Researcher: The target is an HTH luxR-type domain-containing protein from Actinomycetota, with this sequence: MRALLSRPATSPEGITPRTENPDGLTDRESEVVTLIAQGLSNQQIARSLVVGVSTVKTHINHILAKTGCRDRAAVVAYAYRLGLA

The starting antibody Fv, numbered sequentially along each chain, is: VH: EVQLVQSGAEVKKPGSSVKVSCKASGGTFSKYETSWVRQAPGQGLEWMGAILVLRGTINYAQKFQGRVTITADESTSTAYMELSSLRSEDTAVYYCARGLKDEYGGFYWGQGTLVTVSS VL: NFMLTQPHSVSESPGKTVTISCTRSSGDVEFYFVQWYQQRPGSAPTTVIYEDDKRLSGVPDRFSGSIDSSSNSASLTISGLKTEDEADYYCQSDDVVKKVDVFGGGTKLTVL

Predicted complex (target, then binder):
């Protein structure tokens, strides 16, 4: 798992420049970070991704654990700093 | 359907240690986090630490760092909390708690173990 | 290092509705799960609400949980109060980065 998150095993042919996610974020988690940076509430994110609000919050918990962010402002700053927004 | 049964009450002298056990039945022991929470007489609930065997993680509250040791024995589905250098302020009921999910919080509680520290 | 602040006590008459607040001192409450526990005198705590608003099996539907991002708080609401609801109530949340749990100070509910 860690190796796939930090450096996909199919490199170099299977990777575009934007497939590598920072701090071991999954593609779904990176997507949630971007939506948070766009100002979406948890409910709006859940609708956009067609999942339950608890699922969104579980993704957010994983994001916080992986990035060290603790609130919305930190996640937004993270997203802009890393080019996810 | 999960039951947590704790070891019996203890009377301890200051400076000694106590080790409380928490045997789980029902569900997969290693998959769920076991937390330790204490409650001094007339006081609120105070989280001490937790162990999640599946991920090999053990976390302690800063207040207890260096005095508390949390362990588990998968073969007996038993978690342990040991508190050393006991003081009168450590007189409390000690609870184990087990979450429904593999990450956080306790949804099932043991019956509690009274530890009295007196000379 | 965050705190969860609850009122020390609340009281209300049977049949009425009470709300117990739980304010998080740092980090956005909407980003973390909140649990609620009930503790009757002389007994171990029992879980009432988990994951903000989900009732544990067997908990009456007059118990509900909610999150308010604007005040950075969670709430436990008990409608149709009964005398058996008289207990101490604790909220709990976590810091997933430091991997620690925090309990609120507890609220004594009196049903008059």
């Amino acid at each position: 798992m860690r190796a796939l998150l930090s450096r996909p095993a199919t490199s170099p042919e299977g990777i575009t420049p934007r497939t590598e996610n920072p701090d071991g974020l999954t593609d779904r988690e990176s997507e949630v970070v971007t939506l948070i940076a766009q100002g979406l509430s948890n409910q709006q994110i859940a609708r956009s991704l067609v999942v339950g609000v608890s699922t969104v919050k579980t993704h957010i918990n994983h994001i916080l654990a992986k990035t060290g962010c603790r609130d919305r402002a930190a996640v937004v700053a993270y997203a802009y700093r890393l080019g996810l927004a | 359907e999960v039951q947590l049964v704790q070891s019996g009450a203890e009377v301890k002298k200051p400076g000694s240690s106590v080790k409380v056990s928490c045997k789980a039945s029902g569900g997969t022991f290693s998959k769920y986090e076991t937390s330790w929470v204490r409650q001094a007489p007339g006081q609120g609930l105070e989280w001490m630490g937790a162990i999640l065997v599946l991920r090999g993680t053990i976390n302690y509250a800063q207040k207890f760092q260096g005095r508390v040791t949390i362990t588990a024995d998968e073969s007996t589905s038993t978690a342990y909390m040991e508190l050393s250098s006991l003081r009168s302020e450590d007189t409390a009921v000690y609870y184990c708690a087990r979450g429904l999910k593999d990450e956080y919080g306790g949804f099932y509680w043991g019956q509690g173990t009274l530890v009295t520290v007196s000379s | 290092n965050f705190m969860l602040t609850q009122p020390h006590s609340v009281s209300e008459s049977p049949g009425k509705t009470v709300t117990i607040s739980c304010t998080r001192s740092s980090g956005d409450v909407e980003f973390y799960f909140v649990q609620w526990y009930q503790q009757r005198p002389g007994s171990a705590p029992t879980t009432v609400i988990y994951e903000d608003d989900k009732r544990l099996s067997g908990v009456p539907d007059r118990f509900s949980g909610s999150i308010d991002s604007s005040s950075n708080s969670a709430s436990l609401t008990i409608s149709g109060l009964k005398t058996e609801d008289e207990a101490d109530y604790y909220c709990q949340s976590d810091d997933v980065v430091k991997k620690v749990d925090v309990f609120g100070g507890g609220t004594k509910l009196t049903v008059l």

Modeller: All structures and binding outcomes here are computer predictions, not measurements.

Researcher: Would light-chain F31M with Y32E bind any differently from the starting design?

Modeller: Yes, it is predicted to bind far more weakly. Light-chain Phe31 rests against target Ile36, Ile60, Leu64, Asp71 and Arg72, and methionine loses Ile36 and Asp71. Glutamate at 32 gives up tyrosine's hydrogen bond to the target Arg70 backbone. The rings probably fit this partly hydrophobic surface better, though the two effects cannot be separated. The starting design remains the current lead.

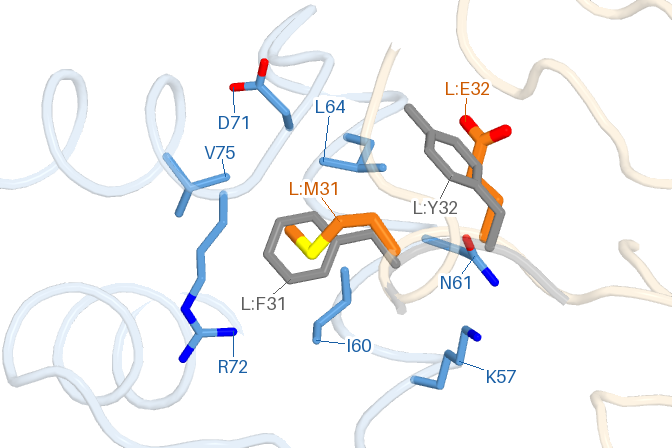
Light-chain F31M and Y32E, with old side chains gray, new ones orange, and target residues including Lys57, Ile60, Leu64 and Arg72 blue. These views use one predicted model apiece and draw its polar contacts as dashes; a bond that most other predictions lack is treated as absent in the text.

Researcher: If a design had light-chain K54T and V97A, would it lose grip on the target?

Modeller: Yes, its grip is expected to loosen. Light-chain Lys54 hydrogen-bonds to target Ser54, while threonine makes no lasting contact. Light-chain Val97 lies against target Gly68 and Arg70, whereas alanine only grazes Leu64, Gly68 and Cys69. Either shortened side chain could be responsible, and neither edit is kept.

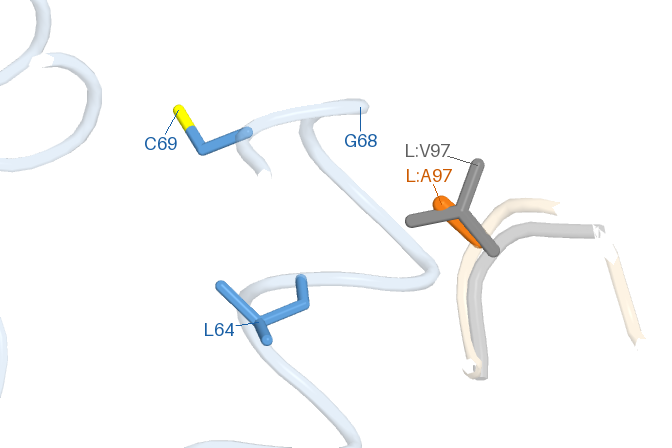
Light-chain V97A near target Leu64, Gly68 and Cys69, with the old binder laid onto the new pose.

Researcher: Does light-chain Y32D reduce affinity?

Modeller: Yes, predicted affinity falls sharply. Light-chain Tyr32 covers target Leu64 and hydrogen-bonds to the target Arg70 backbone, while its own backbone bonds to target Lys57. The aspartate design cannot be placed reliably, so its contacts are unknown. A short, charged side chain presumably replaces neither the ring's surface nor its reach. Tyrosine stays.

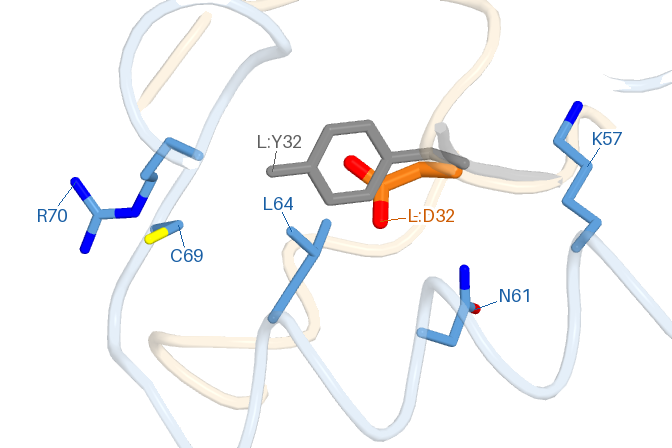
Light-chain Y32D laid onto the earlier pose, near target Lys57, Asn61, Leu64 and Arg70.

Researcher: Is light-chain V29D affinity-enhancing, affinity-reducing or neutral?

Modeller: Strongly affinity-reducing in the prediction. Light-chain Val29 only brushes target Lys57, so that contact hardly explains the loss, and the aspartate design has no dependable binding geometry. Valine may support the shape of CDR-L1, which a charge could disturb. The edit is dropped.

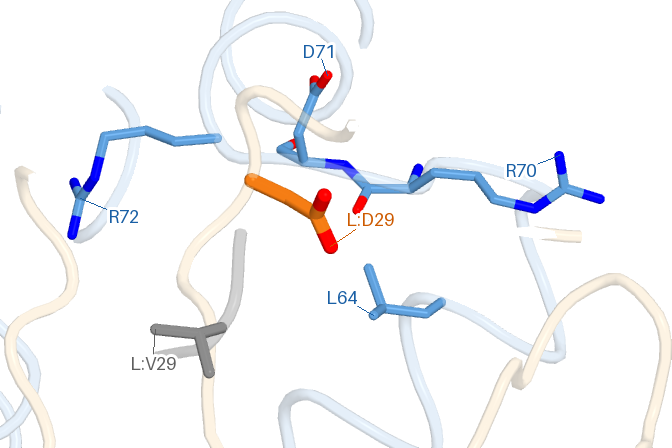
Light-chain V29D laid onto the earlier pose, with target Leu64, Arg70, Asp71 and Arg72.

Researcher: What's the verdict on light-chain K98L?

Modeller: Favourable: predicted binding improves. Light-chain Lys98 lies against target Arg70, putting two positive charges together. Leucine keeps the contact without the charge, which plausibly relieves repulsion. The binder also shifts, and light-chain Val97 gains contact with target Leu64. This design becomes the current lead.

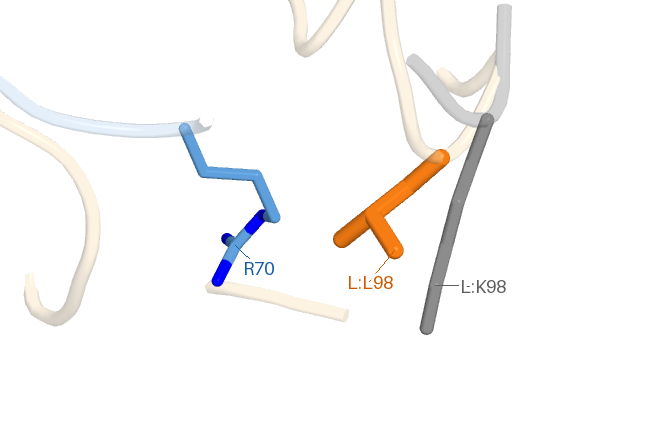
Light-chain K98L beside target Arg70, with the old binder laid onto the new pose.

Researcher: Does light-chain D94G hurt binding?

Modeller: No, it is predicted to help. Neither aspartate nor glycine at this CDR-L3 position touches the target consistently, so contacts do not explain the gain. Glycine might let the loop settle more comfortably. The current lead now carries light-chain D94G and K98L.

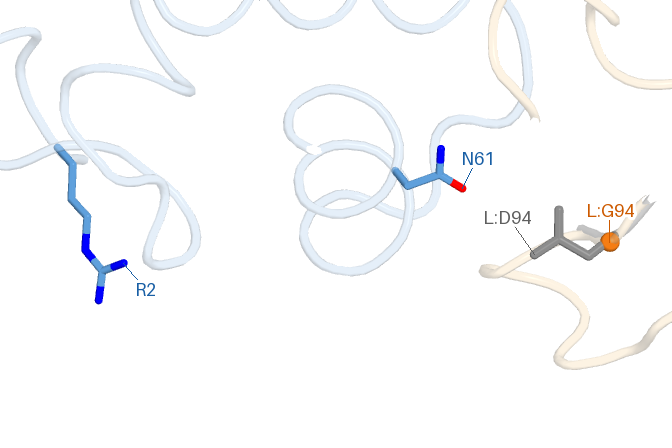
Light-chain D94G with target Arg2 and Asn61.

Researcher: Would light-chain D52Y bind any differently from the current lead?

Modeller: Yes, much more weakly, as modelled. Light-chain Asp52 in CDR-L2 forms a salt bridge with target Lys57. Tyrosine cannot supply that negative charge and may also crowd the site, although the design's placement is too uncertain to show this. Aspartate is retained.

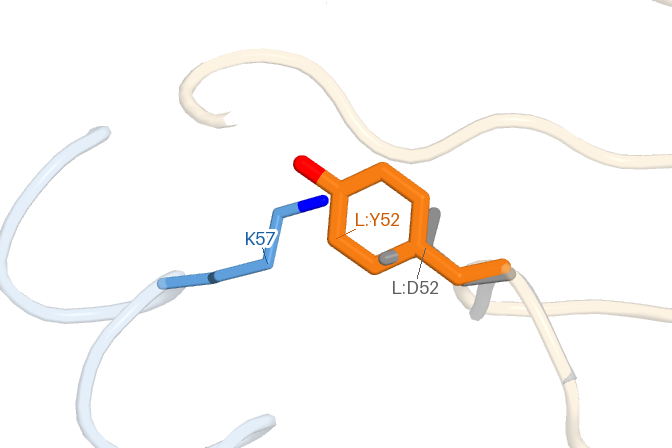
Light-chain D52Y laid onto the earlier pose, beside target Lys57.

Researcher: If the heavy-chain Y104F design were made, would it lose grip?

Modeller: No, its predicted grip stays about the same. Heavy-chain Tyr104 in CDR-H3 just skims target His62, while phenylalanine settles against Thr58, Asn61 and His62 on that target helix. Removing the hydroxyl seems to let the ring sit closer, but the added contact brings no clear benefit. The current lead is unchanged.

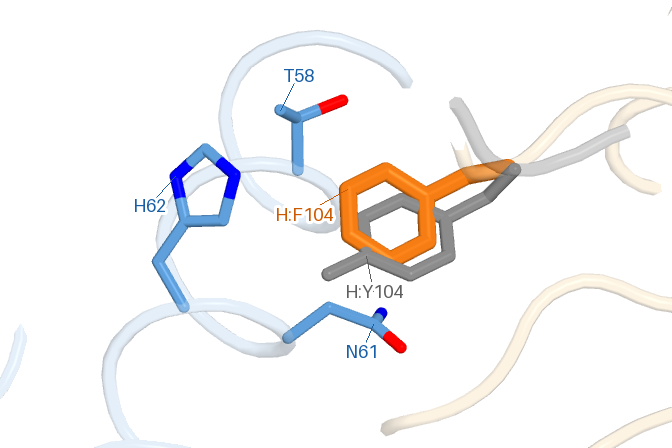
Heavy-chain Y104F with target Thr58, Asn61 and His62.

Researcher: Does heavy-chain D102E reduce affinity?

Modeller: No, computed affinity is essentially as before. The edit lengthens a CDR-H3 side chain while keeping its charge, and neither version holds a target contact. Nearby, heavy-chain Tyr104 picks up target Thr58 without evident benefit. The edit is not carried forward.

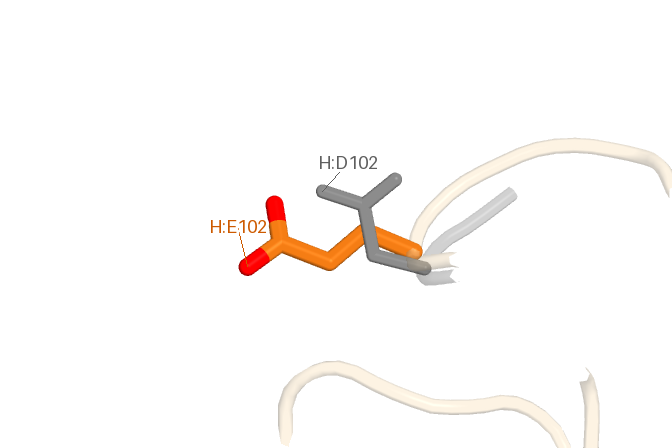
Heavy-chain D102E, with no target residue close enough to draw.

Researcher: How would you classify light-chain E51D: enhancing, reducing or neutral?

Modeller: Neutral for predicted affinity. Light-chain Glu51 hydrogen-bonds to target Ser54. The shorter aspartate scarcely reaches that serine, and the binder repositions. This suggests the bond is dispensable, or that the movement compensates for it. The current lead keeps glutamate.

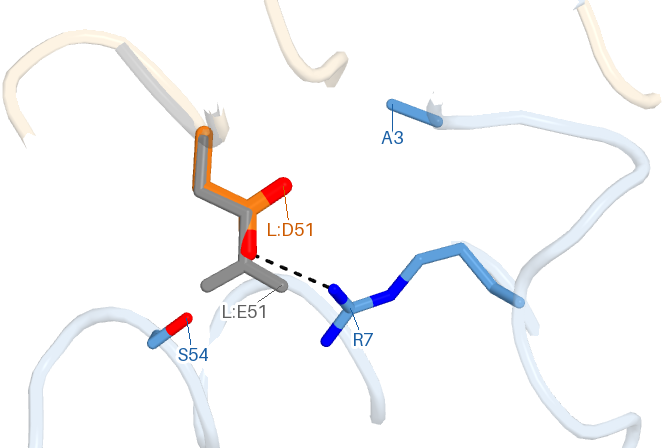
Light-chain E51D with target Ala3, Arg7 and Ser54, the old binder laid onto the new pose.

Researcher: What's the verdict on light-chain Y32K with V96Y?

Modeller: Unfavourable, with far weaker binding predicted. Light-chain Lys32 keeps the backbone hydrogen bond to target Lys57 but loses tyrosine's contacts with target Leu64 and Arg70. Light-chain Val96 nestles against target Asn61, Leu64 and Ala65, where tyrosine finds no stable contact, perhaps because it is too bulky. Elsewhere, light-chain Ser26 loses a hydrogen bond to target Arg70 and light-chain Asp28 leaves target Asp71, although light-chain Arg24 also escapes the like charge of Arg70. Neither edit can be blamed alone, and both are dropped.

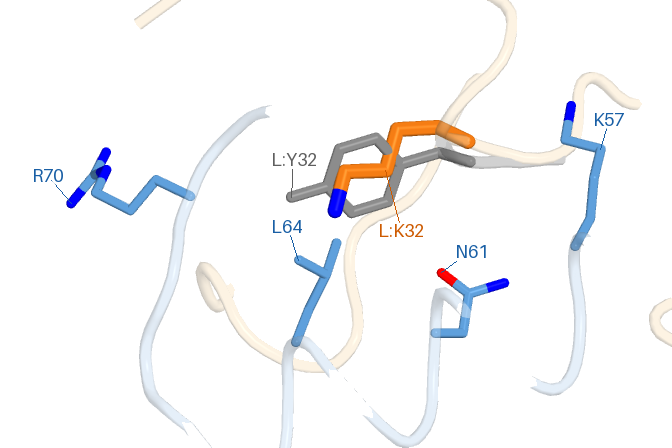
Light-chain Y32K with target Lys57, Asn61, Leu64 and Arg70.

Researcher: Does light-chain L98Q hurt binding?

Modeller: Yes, it hurts modelled binding. Glutamine still lies against target Arg70, but that arginine loses its hydrogen bond from light-chain Ser26, along with its proximity to light-chain Arg24. Since glutamine is also uncharged, leucine's advantage may include a nonpolar surface that suits the hydrocarbon stretch of arginine. Leucine stays.

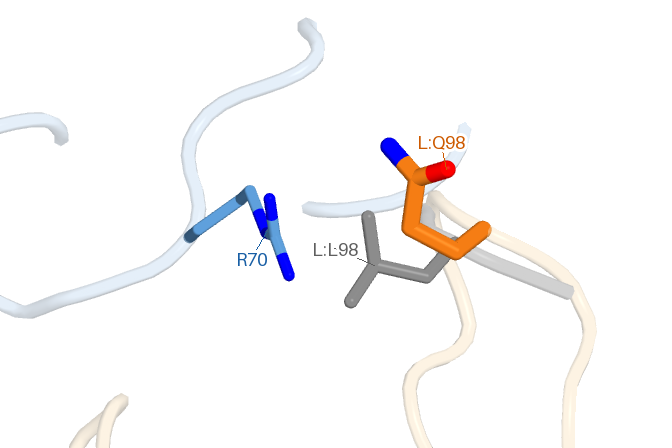
Light-chain L98Q beside target Arg70.

Researcher: Would heavy-chain L54S with Y104F bind any differently from the current lead?

Modeller: Yes, it is predicted to bind more strongly. Heavy-chain Phe104 again replaces a glancing touch on target His62 with packing against Thr58, Asn61 and His62. Heavy-chain position 54, in CDR-H2, has no persistent target contact as leucine or serine. Because Y104F alone is neutral, the gain appears to need L54S, by itself or in combination, for reasons the contacts do not reveal. Both edits join the current lead.

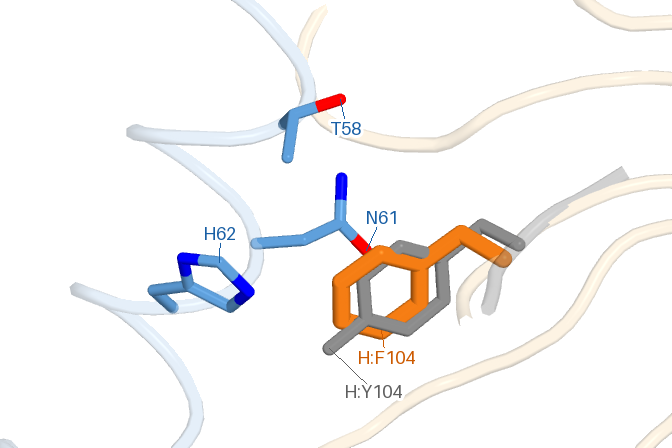
Heavy-chain Y104F beside target Thr58, Asn61 and His62.

Researcher: With heavy-chain T34I and light-chain V29I, would the binder lose grip?

Modeller: No, its expected grip is much the same. Heavy-chain position 34 in CDR-H1 does not engage the target either way, and light-chain Ile29 brushes target Lys57 as valine does. Set beside V29D, this fits a preference for a hydrophobic residue at 29. Neither edit is adopted.

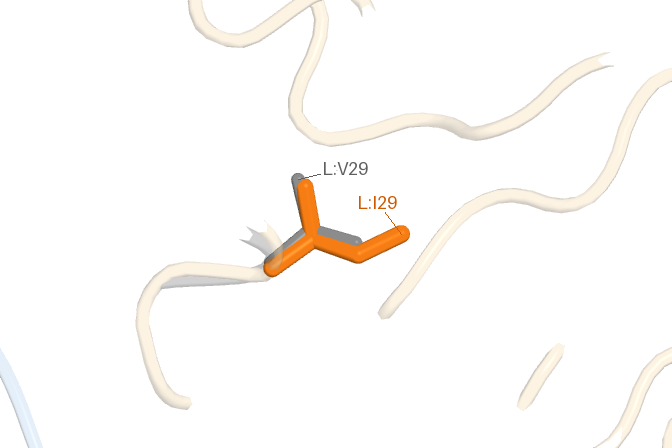
Light-chain V29I, with no target residue near enough to draw.

Researcher: Does heavy-chain E103N with light-chain D52W reduce affinity?

Modeller: Yes, it greatly reduces predicted affinity. Heavy-chain Glu103 touches and hydrogen-bonds to target His62, and light-chain Asp52 pairs with target Lys57. No trustworthy arrangement emerges for the edited complex. Losing the salt bridge would fit the D52Y result, but E103N may contribute too. Both edits are rejected.

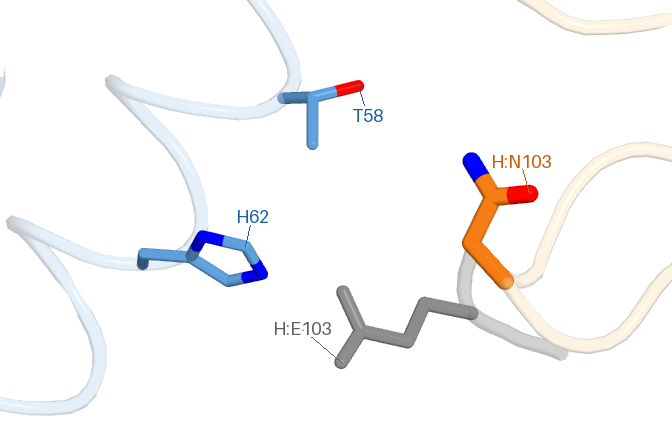
Heavy-chain E103N laid onto the earlier pose, near target Thr58 and His62.

Researcher: Which design comes out best overall?

Modeller: The one carrying light-chain D94G and K98L with heavy-chain L54S and Y104F. It is predicted to bind far better than the start, with a confidently modelled interface. Its sequence is: VH: EVQLVQSGAEVKKPGSSVKVSCKASGGTFSKYETSWVRQAPGQGLEWMGAILVSRGTINYAQKFQGRVTITADESTSTAYMELSSLRSEDTAVYYCARGLKDEFGGFYWGQGTLVTVSS VL: NFMLTQPHSVSESPGKTVTISCTRSSGDVEFYFVQWYQQRPGSAPTTVIYEDDKRLSGVPDRFSGSIDSSSNSASLTISGLKTEDEADYYCQSGDVVLKVDVFGGGTKLTVL

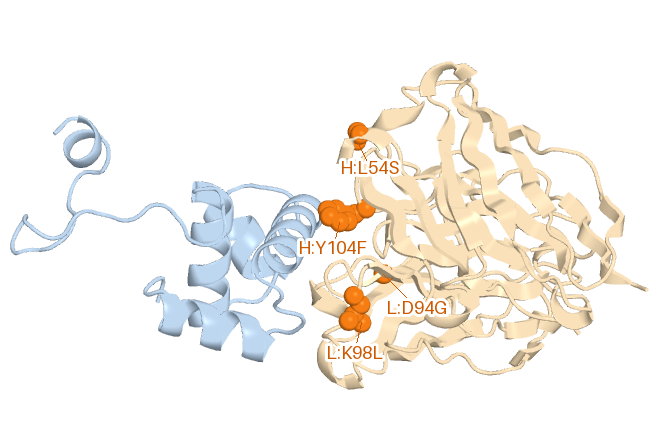
The whole final complex, with the target pale blue, the binder pale orange, and side chains that differ from the start as orange spheres.

Researcher: What does this target want from a binder?

Modeller: The predictions favour an interface carried mainly by the light chain. Around target Leu64, they favour aromatic light-chain Phe31 and Tyr32 and compact, hydrophobic Val96 and Val97, though only Tyr32 is examined alone. The target's positive charges are met by acids: light-chain Asp52 pairs with target Lys57, and the unvaried light-chain Glu30 and Asp95 pair with target Arg72 and Arg70. Beside Arg70, light-chain position 98 does best as nonpolar leucine.

Away from direct contact, the predictions favour glycine at light-chain 94, a hydrophobic residue at light-chain 29, and serine at heavy-chain 54 in company with Phe104, which joins heavy-chain Glu103 against target His62. They argue against charged residues at light-chain 29 or 32, bulky aromatics in place of light-chain Asp52, lysine or glutamine at light-chain 98, and shortening light-chain Lys54 and Val97 together.